# Tuning a nanobody's interface with HypA

The target was HypA from Hyphomicrobiales, a nickel metallochaperone involved in hydrogenase maturation.

Target sequence: MHEASIAMSILRIAVTAMEDQHDAEVDLIRISIGKLKAIEPELLVHSFSALSKGTVCEKARLDYREIPVTVRCRSCEAISEIQRFRFHCAECRGTDLEILTGRELRVEKILAMPVQTRGLSKHVCGSC

Starting nanobody sequence: EVQLVESGGGLVQAGGSLRLSCVASGITFGLDPVAWYRQPPGNERDWVATIQGGYLEYADSVKGRFTVSRDNAKNTLYLQMNSLEPEDTATYYCWDAAEEIWGQGTLVTVSS

All structures and binding effects described here were computed, not measured. Numbering runs sequentially along each chain and follows no antibody scheme.

The site centered on the HypA loop from R84 to H88, where two arginines alternate with the aromatic F85 and F87. The nanobody covered it with framework residues and all three CDR loops, also reaching HypA H2, L36, A38, T95, I99 and R103. Each mutant was made from the incumbent, the best design so far, and compared with it.

## The aromatic loop and its flanks

The first mutant combined Y58F and A59D in CDR2 with E100F in CDR3. The backbone of Y58 had hydrogen-bonded to HypA R86, which A59 grazed, while E100 lay against HypA I99 and formed a salt bridge with R103. Predicted affinity decreased sharply. No reliable pose emerged to explain why, though losing the salt bridge was one possible cause.

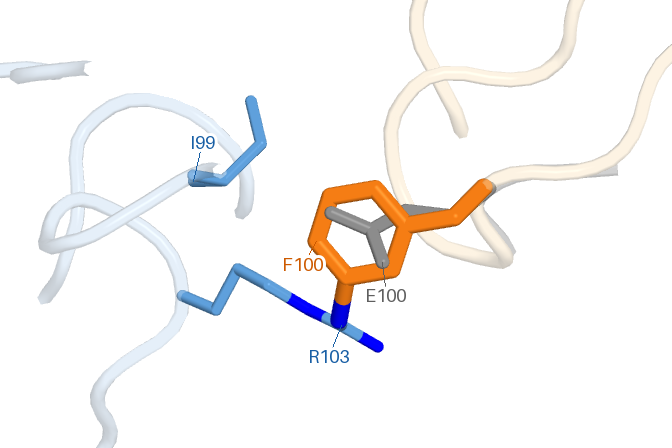
E100F near HypA I99 and R103, with the old side chain in gray, the new one in orange and target residues in blue. Only one of the repeated predictions is pictured each time, with dashes for its possible hydrogen bonds; a bond that most other predictions lack is treated as absent in the text.

T50Y and Y55E changed two CDR2 residues. T50 had hydrogen-bonded to the backbone of HypA F85 and nestled against F85 and F87, while Y55 rested on R84 and F85. This mutant scored far below the incumbent and could not be placed with confidence. Crowding at position 50 or the loss of a ring at 55 may have been responsible.

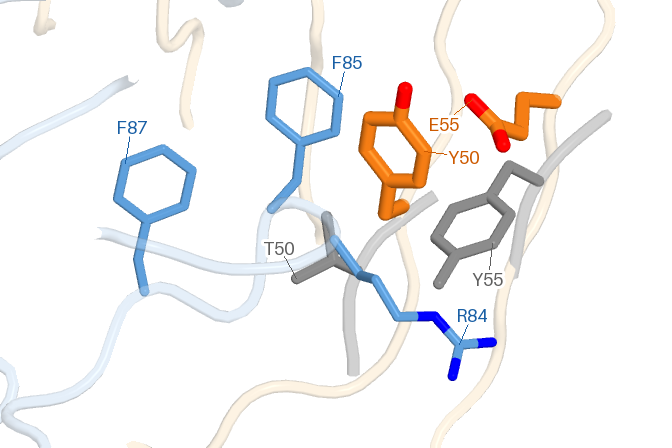
T50Y and Y55E beside HypA R84, F85 and F87.

T50N alone replaced that same threonine, with its bond to HypA F85, by another polar residue. The predicted effect was strongly negative, and the pose was uncertain. Asparagine can also form hydrogen bonds, so the position probably depended on threonine's compact shape and the placement of its hydroxyl.

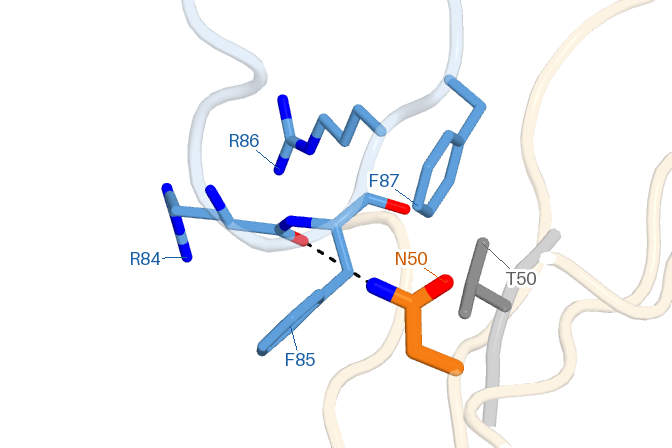
T50N beside HypA R84 through F87.

L31I, E57T and A97Y altered one residue in each CDR. L31 had touched HypA H2, E57 had formed salt bridges with R84 and R86, and A97 had rested on F87. The mutant was expected to be a much weaker binder. With no dependable pose, lost charge pairing and excess bulk near F87 remained only plausible explanations.

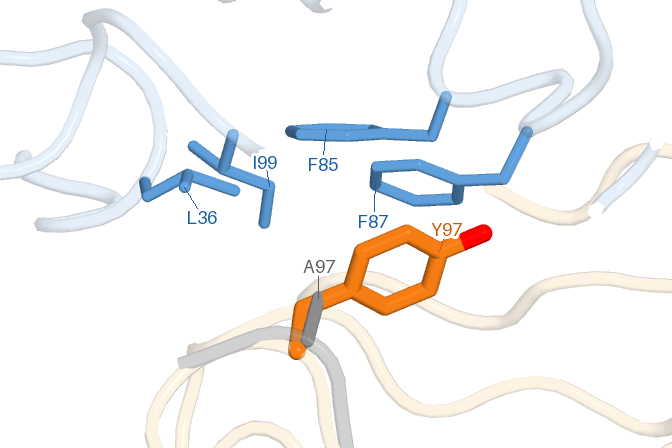
A97Y, laid onto the incumbent's pose, with HypA L36, F85, F87 and I99.

## CDR1, CDR2 and the rim of the site

L31Y and P33E both fell in CDR1, where L31 met HypA H2 and P33 sat among L36, F85 and F87. The pair underperformed badly in silico and gave no trustworthy pose. Burying a carboxylate among those hydrophobic side chains would probably be costly, although P33E was not tested alone.

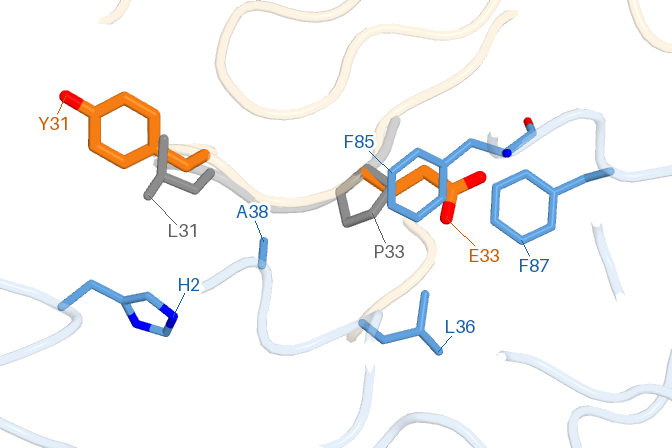
P33E and L31Y, laid onto the incumbent's pose, with HypA H2, L36, A38, F85 and F87.

Next came L31F, Q52V and W95V. L31 had contacted HypA H2, Q52 had lain against A38 and F85, and W95 had spanned F87 and I99. Predicted affinity was essentially unchanged, and the incumbent stayed. F31 and V52 kept the old partners, but V95 made no lasting contact. Binder P33 lost HypA F85 and F87, and Y55 lost R84. A new salt bridge from binder D60 to HypA R86 may have offset these losses.

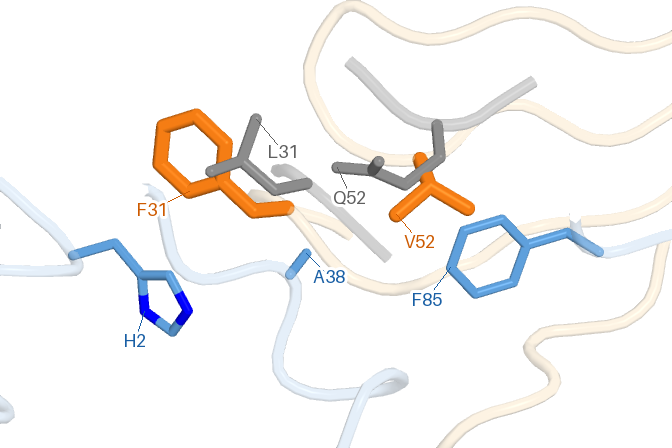
Q52V and L31F with HypA H2, A38 and F85.

Y55N and E57D shortened two side chains: the tyrosine resting on HypA R84 and F85, and the glutamate paired with R84 and R86. The mutant scored below the incumbent, with an unresolved pose. Since the charge was preserved, reduced reach or lost aromatic packing seemed the likelier cause.

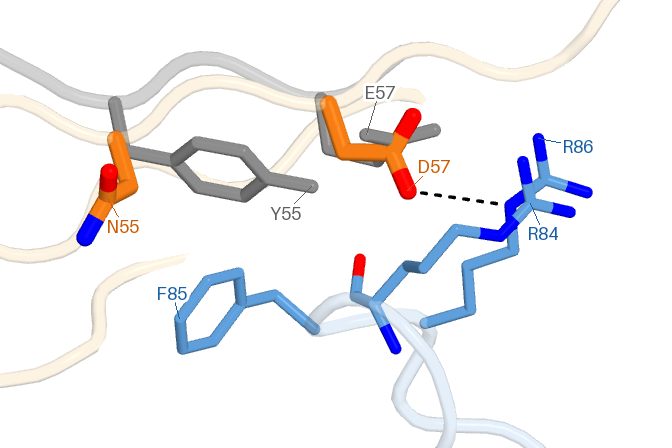
E57D and Y55N with HypA R84, F85 and R86.

L31E put a charge on the residue touching HypA H2, and Y58F removed the hydroxyl from the residue whose backbone bonded to R86. Predicted affinity increased, and this mutant became the incumbent. Both contacts survived. Binder D60 gained a salt bridge to HypA R86, although binder K63 brought a like charge close to it. Binder A97 traded its contact with F87 for a backbone hydrogen bond to R103. The added polar bonds may have helped, but neither mutation could be credited separately.

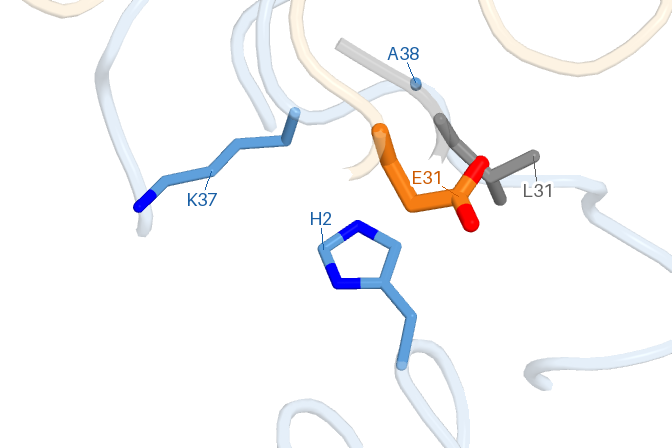
L31E with HypA H2, K37 and A38.

## The surface around HypA L36

P33A removed the proline ring that lay against HypA L36, F85 and F87. The predicted effect was positive, so the mutation was carried forward with E31 and F58. A33 only brushed L36 and F87, while binder Q52 gained a hydrogen bond to the backbone of HypA K35. Alanine may have let the neighboring loops settle differently, since reduced packing alone would not explain a gain.

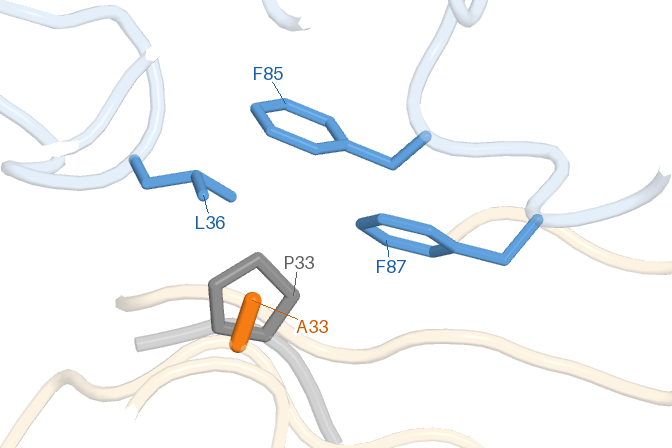
P33A with HypA L36, F85 and F87.

A33Y, Q52F and F58E followed. A33 had lightly touched HypA L36 and F87, Q52 had bonded to K35 and contacted L36, A38 and F85, and the F58 backbone had held R86. The mutant scored far below the incumbent. It adopted a different pose, with Y33 bonding to the L36 backbone, F52 meeting L36, F87 and R103, and E58 making no steady contact. The two added rings perhaps could not fit the earlier arrangement.

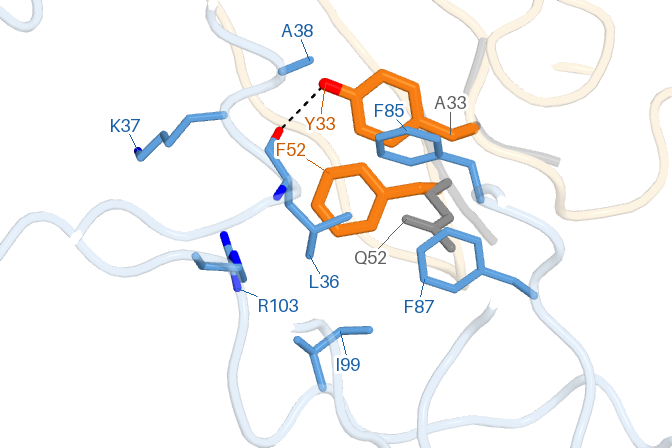
Q52F and A33Y, with the old binder laid onto the new pose, near HypA L36, A38, F85, F87 and R103.

Another mutant restored the proline through A33P and added Q52A and A98W. A33 had skimmed HypA L36 and F87, Q52 had supplied the K35 bond and nearby packing, and the A98 backbone had bonded to R103. It outperformed the incumbent in silico and replaced it. W98 kept the backbone bond and spread across HypA L36, K37 and R103, while P33 met L36 and F87 and A52 retained only F85. Binder R45 lost its bond to the T95 backbone, and HypA R86 lost the D60 salt bridge and its packing with E57. The tryptophan's broad contact plausibly outweighed these losses, though it was never isolated.

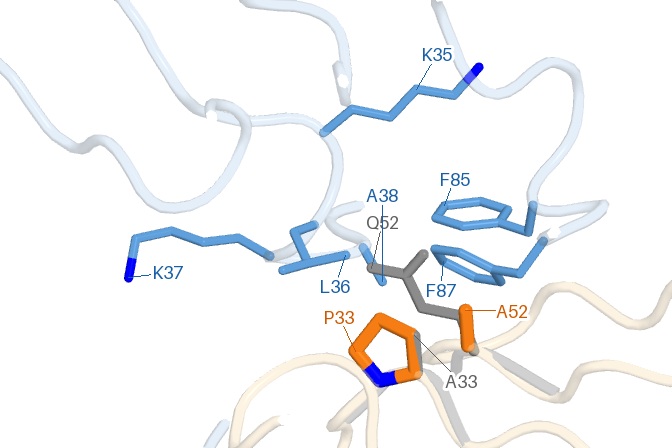
Q52A and A33P with HypA K35 through A38, F85 and F87.

E31F, P33S and G54K were made on this new background. E31 had grazed HypA H2 and A38, P33 had rested on L36 and F87, and G54 had no regular partner. Predicted affinity decreased steeply, and no convincing pose was found. Serine may have suited the hydrophobic patch poorly, but the other mutations could also have contributed.

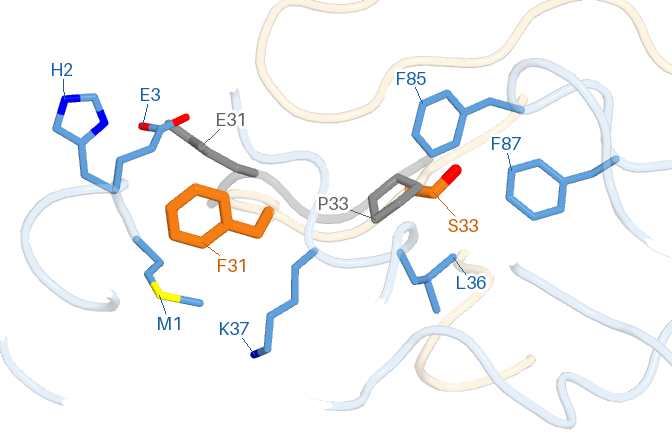
P33S and E31F, laid onto the incumbent's pose, near HypA H2, L36, K37, F85 and F87.

## The charged contacts at HypA R86 and R103

G53V enlarged a glycine that just reached HypA A38, and E57D shortened the glutamate that lay along R84 and paired with R86. This mutant was expected to be a far weaker binder. V53 still only grazed A38. D57 kept the salt bridge but lost R84, which binder Y55 now touched. Lost packing or backbone strain from replacing glycine might have mattered, but the modest contact changes did not clearly explain so large a drop.

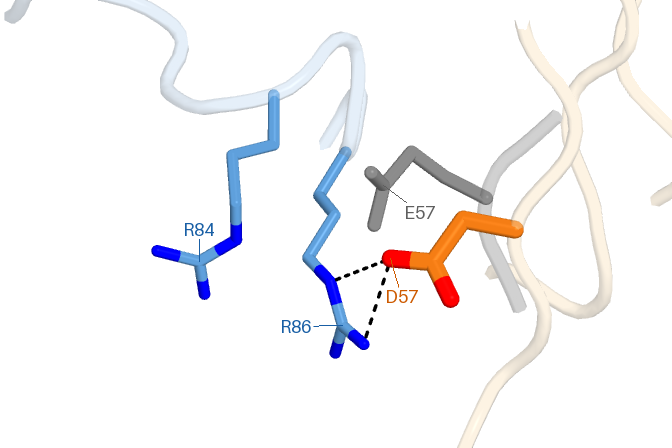
E57D with HypA R84 and R86.

E100Y alone replaced the glutamate that rested on HypA I99, hydrogen-bonded to its backbone and formed a salt bridge with R103. The predicted effect was large and negative. Y100 kept both interactions with I99, and it also touched and hydrogen-bonded to R103. This suggested that a neutral hydrogen bond could not substitute for the charge pair.

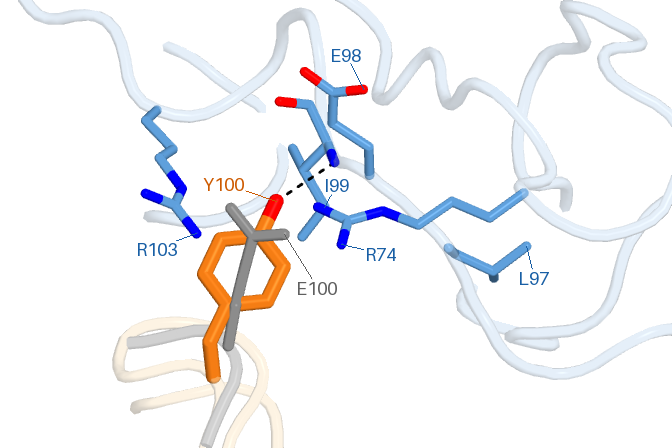
E100Y with HypA R74, L97, E98, I99 and R103.

G53I, E57D and E100G together changed the glycine near HypA A38 and the glutamates paired with R86 and R103. The mutant underperformed by a wide margin in silico. I53 brushed H2 and A38, and D57 kept its salt bridge, but G100 had no stable contact. Binder P33 and W47 both lost HypA F87, and R45 lost its bond to T95, so the loosening apparently spread to the center of the site.

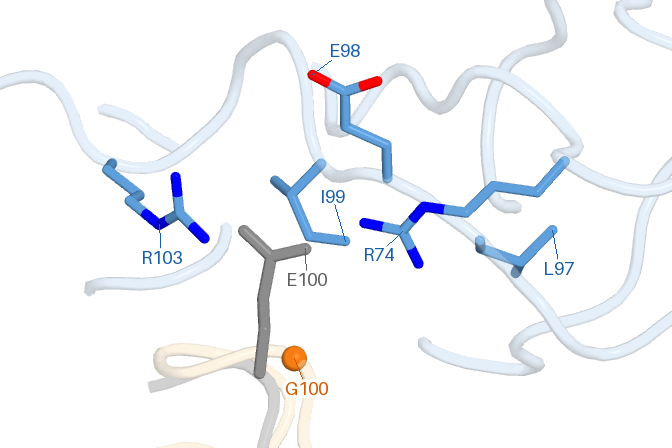
E100G with HypA R74, L97, E98, I99 and R103.

A52F, W95F and E100Y were also combined. A52 had touched HypA F85, W95 had covered F87 and I99, and E100 had engaged I99 and R103. The mutant scored below the incumbent. In a shifted pose, F52 met A38 and F85, F95 kept only F87, and Y100 lay against F87, L97 and I99 while bonding to the backbone of HypA T95. Binder Y37 exchanged its T95 contact for H88, W102 reached T95, and P33 lost L36 and F87. The new packing may have partly compensated for the missing salt bridge.

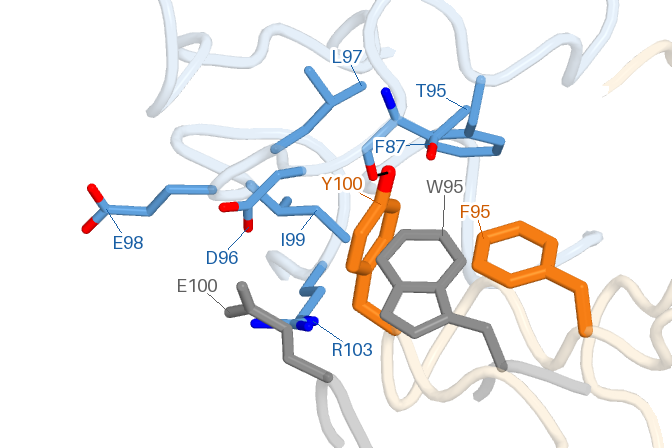
E100Y and W95F near HypA F87, T95, L97, I99 and R103.

## The interface as a whole

The best design was the incumbent produced by A33P, Q52A and A98W. It differed from the start by L31E, Q52A, Y58F and A98W, and its predicted affinity was far higher.

Final nanobody sequence: EVQLVESGGGLVQAGGSLRLSCVASGITFGEDPVAWYRQPPGNERDWVATIAGGYLEFADSVKGRFTVSRDNAKNTLYLQMNSLEPEDTATYYCWDAWEEIWGQGTLVTVSS

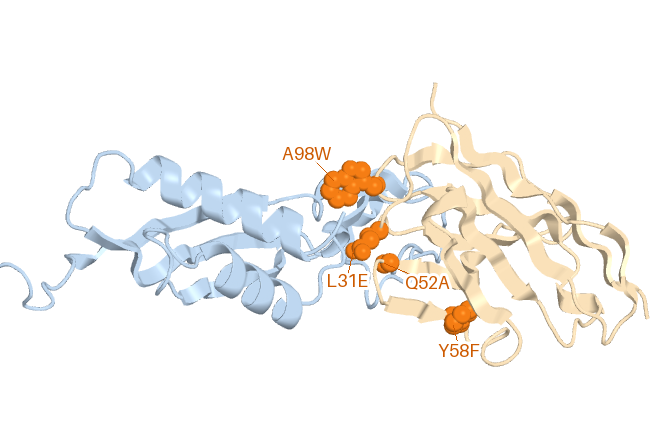
The whole final complex, with HypA in pale blue, the nanobody in pale orange and the side chains that differ from the start as orange spheres.

The predictions favored a binder that enclosed HypA F85 and F87 with P33, W47, T50, A52, Y55, W95 and A97, while Y37, T50 and the backbone of F58 hydrogen-bonded to the same loop. Single mutations gave the clearest support for compact threonine at position 50 and for glutamate at 100, opposite HypA R103. Combined mutations more tentatively favored glutamate at 57 near R84 and R86, proline or alanine at 33, and tryptophan at 98 across L36, K37 and R103.

The predictions disfavored enlarging binder T50, removing the charge of E100, and combinations that shortened E57, replaced G53 or put a polar or bulky residue at 33. Added aromatic contact was most promising where the pose and both glutamate salt bridges stayed intact.